Designing a minibinder against ribosomal silencing factor RsfS

The target is ribosomal silencing factor RsfS from a Tissierellia bacterium: MNSNDIARLMMKKLKERQGEDLLAYDISTASLGADVLVIATGRNTRHASALADELAELGRDSGLTLASREGRASGGWILLDFESIIVNVLDPQNRDYYALERLWKEYPLLDESSQY

The starting binder is: MSVSAIVSRFIEALEESGPGKRSYLIRLMADLAEVLEENGFDEDEYYEAFQELMEEYRELRRRRRR

Co-folded model of the target and the binder:
């Protein structure tokens, strides 16, 4: 299963668990050593943590190595580095404040929306 | 303060991290974006600064490879 397939599973899990404002960017061309960057919003810090826990388990079950799990002290921005996939789960306040999508807007989205 | 001066400070922070973690790069990019916004720089200057920081990270990765 390639990085895009695993990232799509993560997106489905996030949606199933009521994650919001879900984005997955194909960053394979950025030469940063990762293929996909995922951004998600939980309703609050506790929900963001629960989403991150679910994704850590899914990544492990998919054969990924969780190289690091990092977060701000408040728990409002959790970063999971699976090497090929980087996941960011934020609460609503931090999602709006950092607006991470502006850093990656030049990269195509991995979503399954038809463009044709 | 110029975009170049601001970016240089963030490049120094990235270099001090040693081999350069991607998680640290992403956090620095978010902080850089915030500082640039506070100083009123336009989108082209913002994008250019972002690319400079990413390029330094790529350079640090290359130096780590044998």
């Amino acid at each position: 299963m390639n990085s895009n397939d695993i990232a799509r599973l993560m997106m489905k899990k996030l949606k199933e668990r009521q994650g919001e404002d879900l984005l997955a960017y194909d960053i394979s061309t950025a030469s940063l050593g990762a293929d996909v960057l995922v951004i998600a919003t939980g309703r609050n810090t506790r929900h963001a943590s629960a989403l991150a826990d679910e994704l850590a388990e899914l990544g492990r079950d998919s054969g990924l190595t969780l190289a690091s799990r990092e977060g701000r002290a408040s728990g409002g921005w959790i970063l999971l580095d699976f090497e090929s996939i980087i996941v960011n789960v934020l609460d609503p306040q931090n999602r709006d404040y950092y607006a991470l999508e502006r850093l990656w807007k030049e990269y195509p989205l991995l979503d399954e929306s038809s463009q044709y | 303060m110029s975009v170049s001066a601001i970016v240089s400070r963030f490049i120094e922070a990235l270099e001090e991290s040693g081999p350069g973690k991607r998680s640290y790069l992403i956090r620095l990019m978010a902080d850089l974006a915030e500082v640039l916004e506070e100083n009123g720089f336009d989108e082209d200057e913002y994008y250019e600064a972002f690319q400079e920081l990413m390029e330094e990270y790529r350079e640090l990765r290359r130096r780590r490879r044998r």

Every structure and effect on binding here is a prediction model's informed guess, not a measurement.

Round 1 tries Met29Leu + Ala30Leu + Arg58Met, which is predicted to be damaging relative to the starting binder. Originally, Met29 rests against the target's Leu103 and Trp104, Ala30 meets its Trp77, and Arg58 hydrogen-bonds to the backbone of target Ala30. The variant cannot be placed confidently, so the cause is unclear. The start remains the running best.

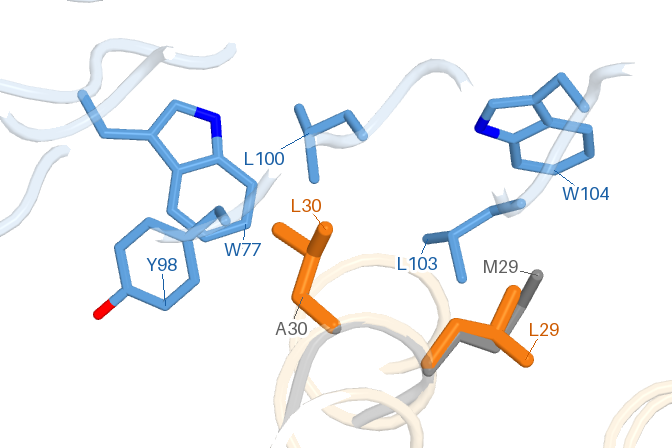
Ala30Leu and Met29Leu are laid onto the earlier pose near Trp77, Leu103 and Trp104, with old side chains gray, new ones orange and target residues blue. These views use one predicted model apiece and draw its polar contacts as dashes; some don't hold up in repeat predictions, and the text doesn't count them.

In round 2, Ser23Lys + Arg27Pro + Tyr57Phe is predicted to be severely damaging and is dropped. No reliable pose emerges. Ser23 and Arg27, in the binder's second helix, both bonded to target Glu70, while Tyr57 touched target Leu32. Proline lacks a backbone NH and may disrupt the helix, though it is not tested alone.

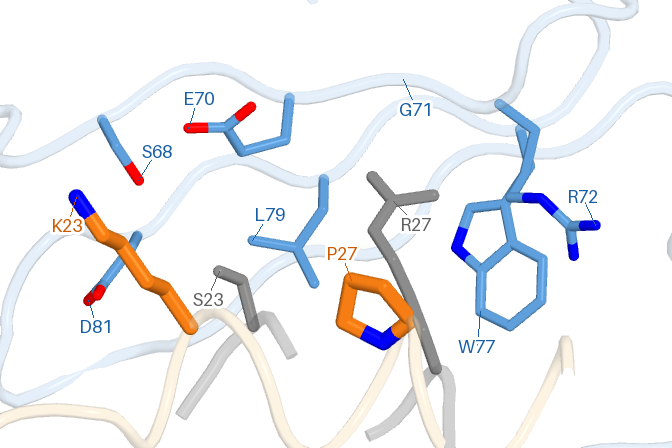
Ser23Lys and Arg27Pro are shown with target Glu70, Arg72, Trp77 and Leu79.

Round 3 brings Arg27Tyr + Met54Gln, predicted to be advantageous. Arg27 formed a salt bridge with target Glu70 but sat near the like-charged Arg72. Tyrosine instead lies against target Arg72 and Trp77, plausibly relieving that repulsion, while binder Lys21 takes over the bridge. In the third helix, Gln54 only grazes the target's Leu32, against which methionine packed. The pair enters the running best.

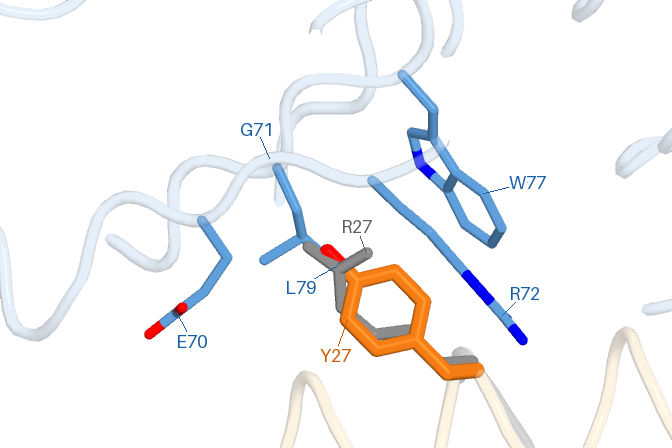
Arg27Tyr is shown with target Glu70, Arg72 and Trp77.

Tyr24Asp, alone in round 4, is predicted to be advantageous and is kept. Neither side chain at this second-helix position holds a steady contact with the target, so the contacts do not explain the gain.

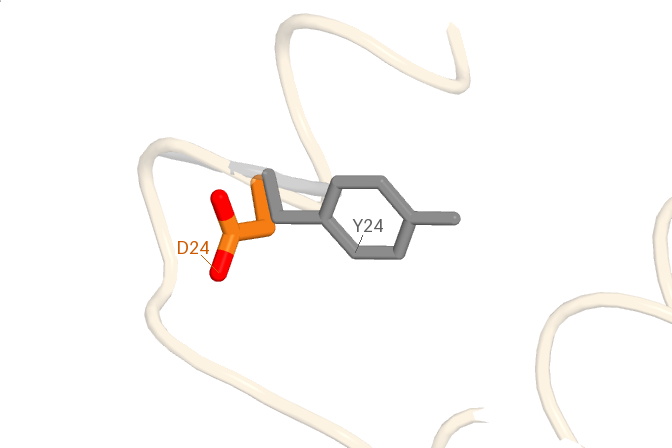
Tyr24Asp is shown with no target residue close enough to draw.

For Met29Tyr + Asp31Lys in round 5, the prediction is severely damaging, and both are discarded. Without a trustworthy pose, we can only reason from the old contacts. Tyrosine may fit poorly where Met29 met target Leu103 and Trp104, and lysine puts a positive charge where Asp31 paired with target Arg72.

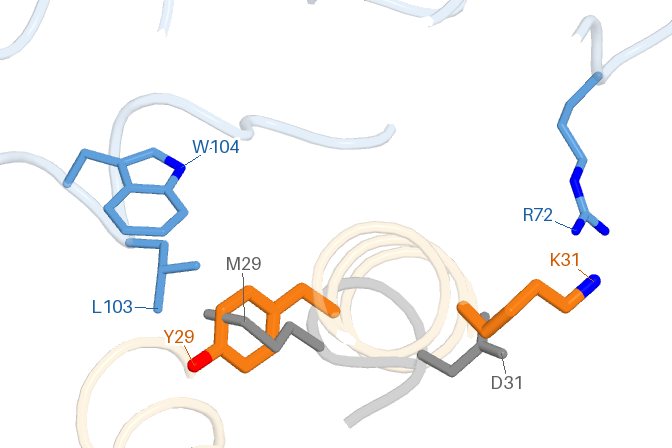
Met29Tyr and Asp31Lys are shown with target Arg72, Leu103 and Trp104.

Round 6 combines Ser23Ile + Ala30Leu + Arg58Met and is predicted to be advantageous. Ile23 keeps serine's contacts with target Glu70 and Leu79, extends to Gly71, Arg72 and Trp77, and makes a backbone hydrogen bond to Glu70. Leu30 trades target Trp77 for the helical residues Tyr98, Leu100 and Leu103, while position 58 shifts from target Ser31 to Leu32. Burying more nonpolar surface probably helps, and all three join the running best. Two also appeared in round 1, so a damaging combination need not condemn each member.

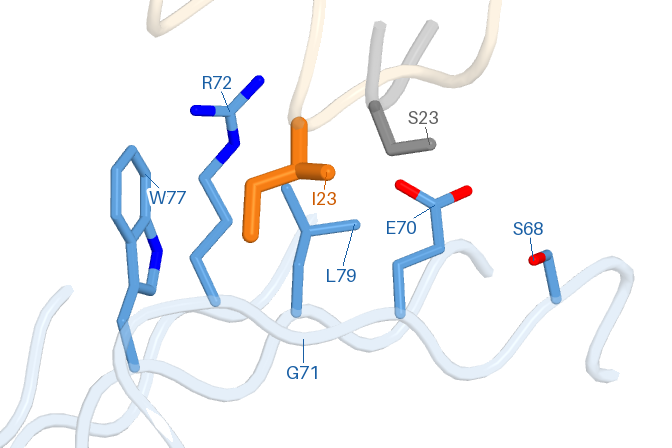
Ser23Ile is shown with target Glu70, Gly71, Arg72, Trp77 and Leu79.

In round 7, Arg22Tyr + Ile23Trp + Met29Phe is predicted to be severely damaging and is rejected. Its placement is uncertain. Tyrosine cannot reproduce Arg22's salt bridge to target Asp81, and bulky rings may crowd the surfaces that Ile23 and Met29 covered.

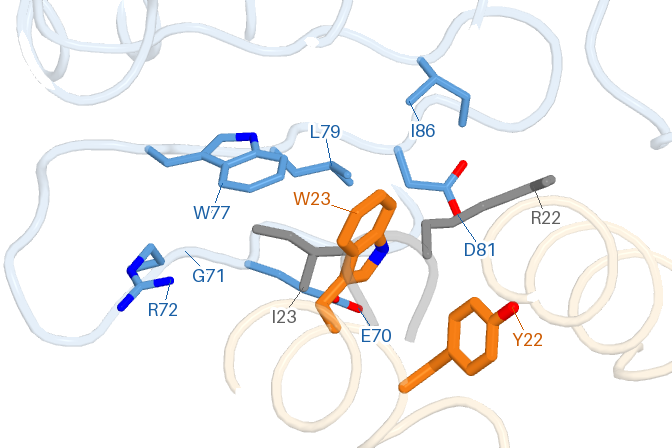
Ile23Trp and Arg22Tyr are shown with target Glu70, Trp77, Leu79 and Asp81.

Round 8 tests Tyr27Asp + Leu30Asp + Glu37Gln, predicted to be damaging. The binder adopts a different pose. Position 27 loses target Arg72 and Tyr98, Asp30 exchanges leucine's nonpolar packing for a hydrogen bond to Tyr98, and position 37 loses its faint touch on target Arg102. Small charged side chains seem ill suited to covering this largely hydrophobic surface. None is retained.

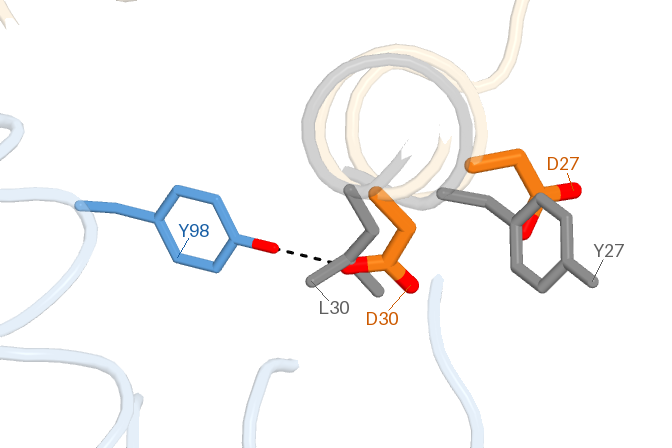
Leu30Asp and Tyr27Asp are shown near target Tyr98, with the old binder laid onto the new pose.

With Arg22Tyr + Gln51Glu, round 9 is predicted to be damaging, and the running best stands. Tyr22 still lies against target Leu79 and Ile86 but forfeits the Asp81 salt bridge. Gln51 hydrogen-bonded to target Ser31 and the backbone of Thr29, whereas glutamate, whose side chain cannot donate such bonds, merely brushes Ser31 and Tyr107. Either loss could be responsible.

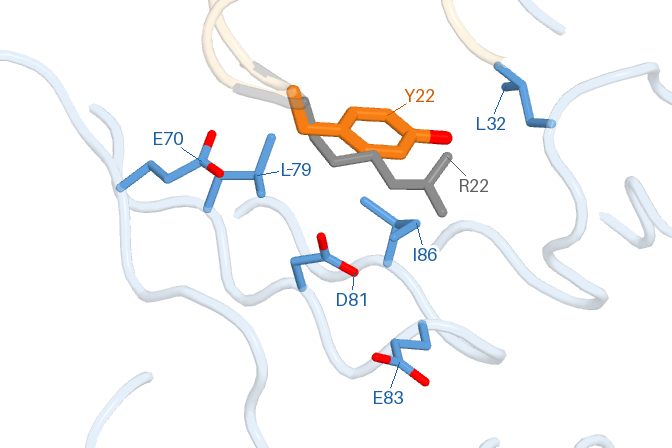
Arg22Tyr is shown with target Leu32, Leu79, Asp81 and Ile86.

Round 10 introduces Arg22Lys + Ile23Met, which is predicted to be advantageous. Lysine preserves the bridge to target Asp81 while giving up Leu32 and Ile86. Methionine covers much the same strand surface as isoleucine, apart from the neighboring Arg72. Elsewhere, binder Tyr27 gains a hydrogen bond to target Arg72, Gln54 bonds to the backbone of target Ser31, and Leu25 meets target Leu32. These adjustments may explain the gain, although binder Asp24 and Arg61 lose salt bridges. This becomes the running best.

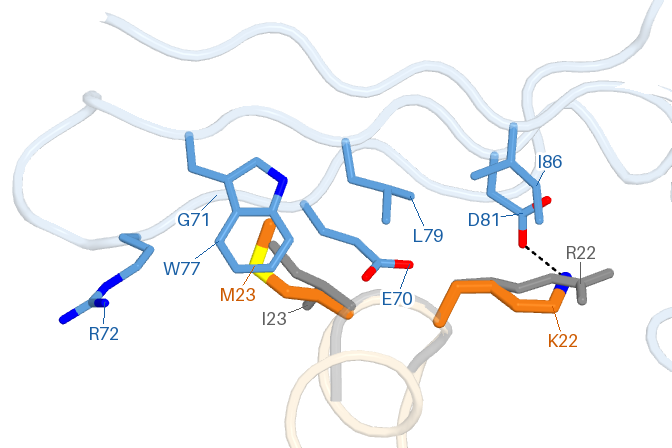
Ile23Met and Arg22Lys are shown with target Glu70, Trp77, Leu79 and Asp81.

Met29Arg + Glu55Ala, in round 11, is predicted to be severely damaging and is set aside. No dependable pose is found. Arginine would bring a charge against the target's nonpolar Leu103 and Trp104, and alanine cannot make Glu55's hydrogen bond to target Ser31.

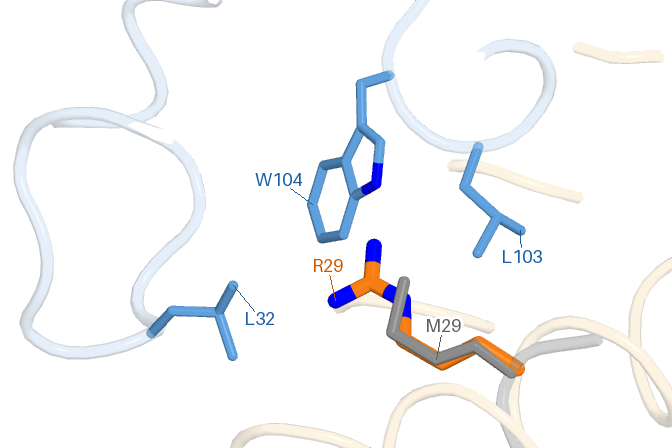
Met29Arg is shown with target Leu32, Leu103 and Trp104.

In round 12, Leu25Met + Met29Leu is predicted to be damaging and is not kept. Leu29 still reaches target Leu103 and Trp104, but Met25 has a looser hold on target Leu32, and binder Gln54 loses its hydrogen bond to the Ser31 backbone. Even swaps between similar hydrophobic residues can apparently unsettle the fit.

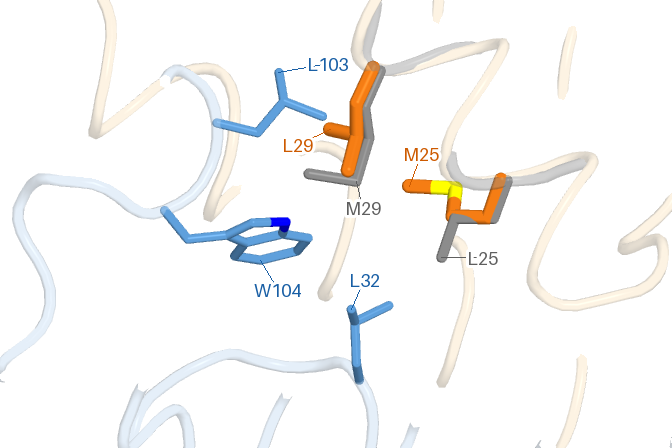
Met29Leu and Leu25Met are shown with target Leu32, Leu103 and Trp104.

Round 13 makes Phe50His + Tyr57Val in the third helix, a change predicted to be severely damaging. The more polar histidine loses phenylalanine's packing against target Leu103. Position 57 touches the target only lightly before and after, but neighboring binder Met58 loses target Leu32. Reduced hydrophobic cover is a likely cause, and neither mutation goes forward.

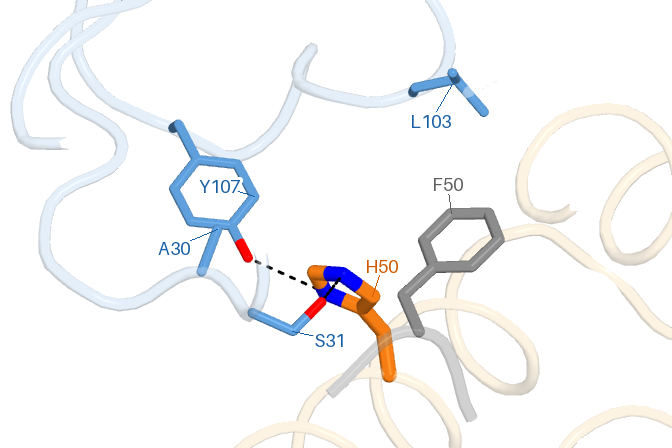
Phe50His is shown with target Ala30, Ser31, Leu103 and Tyr107.

In round 14, Met23Ile + Ile26Leu + Glu34Asp is predicted to be tolerated, with little overall change. Ile23 matches methionine's contacts, Leu26 adds target Trp104 to Trp77, and Asp34 forms a new salt bridge with target Arg102. Binder Leu25 loses target Leu32, however, perhaps offsetting these additions. The running best is unchanged.

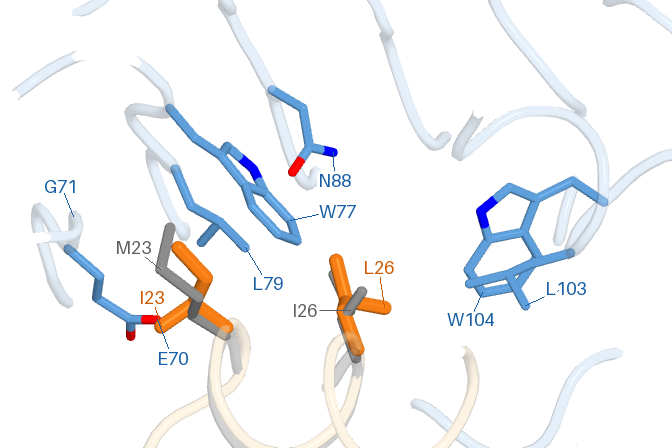
Met23Ile and Ile26Leu are shown with target Glu70, Trp77, Leu79 and Trp104.

Round 15 uses Met23Ile + Ala33Gln + Glu34Asp, predicted to be severely damaging. The pose shifts, leaving Ile23 only skimming target Glu70 and Asp34 without a steady partner. Ala33 sat at the edge of target Leu103, whereas glutamine reaches Tyr97 and hydrogen-bonds to Tyr98. The larger side chain may displace the helix, though this variant also lacks the previous round's Leu26. It is discarded.

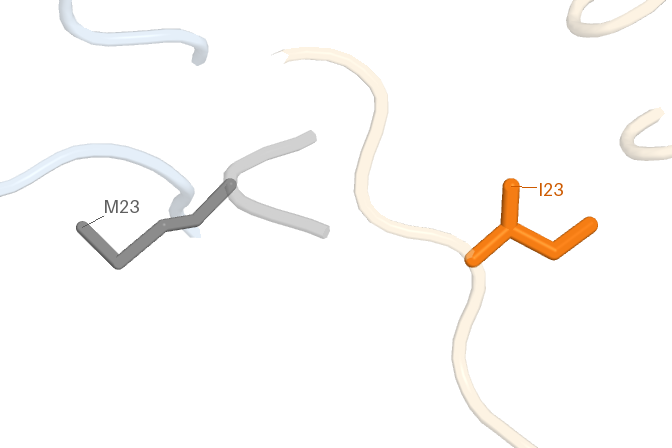
Met23Ile is shown with the old binder laid onto the new pose and no target residue close enough to draw.

For round 16, Arg9Met + Met23Arg + Ile26Leu is predicted to be severely damaging and is dropped. The complex cannot be modelled with confidence. Arg9, in the first helix, had no steady target contact, and Leu26 was tolerated in round 14. Suspicion therefore falls on Arg23, which would put a charge on target Trp77 and Leu79, close to Arg72.

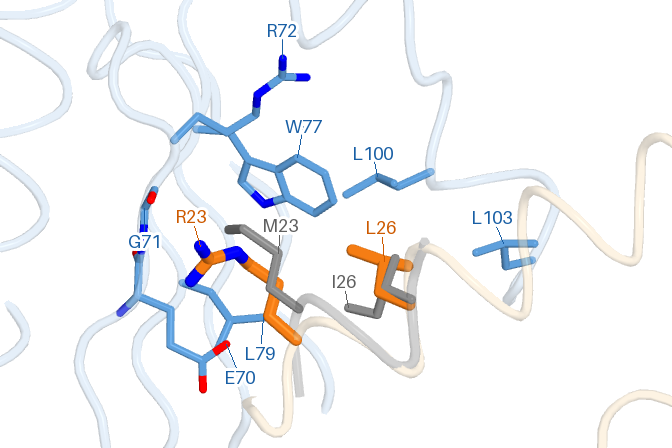
Met23Arg and Ile26Leu are laid onto the earlier pose near target Arg72, Trp77, Leu79 and Leu103.

The overall best comes from round 10 and carries Arg22Lys + Ser23Met + Tyr24Asp + Arg27Tyr + Ala30Leu + Met54Gln + Arg58Met. Its modelled interface is confident, and it is predicted to be far better than the start.

Its sequence is: MSVSAIVSRFIEALEESGPGKKMDLIYLMLDLAEVLEENGFDEDEYYEAFQELQEEYMELRRRRRR

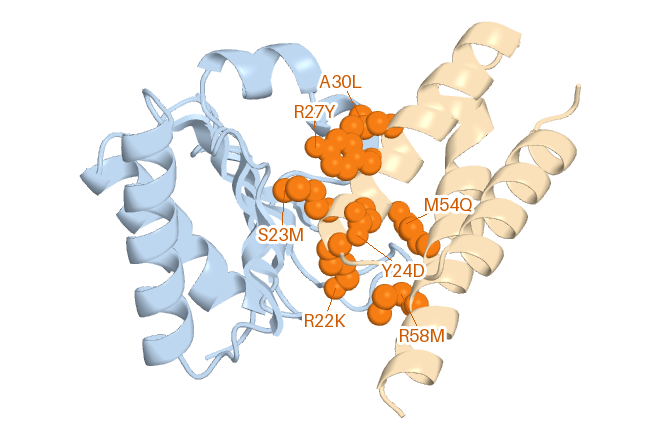
The whole final complex is shown with the target pale blue, the binder pale orange and side chains that differ from the start as orange spheres.

The predictions favor a binder whose second helix covers the target's strands around Trp77 and Leu79, with methionine or isoleucine at 23, isoleucine or leucine at 26, and tyrosine at 27 beside target Arg72. A positive side chain at 22 pairs with target Asp81. Binder Met29, Leu30 and Phe50 supply hydrophobic cover around target Leu103. At the target's Thr29 to Leu32 loop, the favored pattern is hydrogen bonding from Gln51, Gln54 and Glu55, with Leu25 and Met58 against Leu32. Aspartate is preferred to tyrosine at 24, for reasons that remain unclear.

The predictions argue against replacing binder Met29, placing a positive charge or tryptophan at 23, or using tyrosine at 22, proline or aspartate at 27, aspartate at 30, glutamine at 33 or histidine at 50. These mutations all came in combinations, so each warning is an inference about the individual position.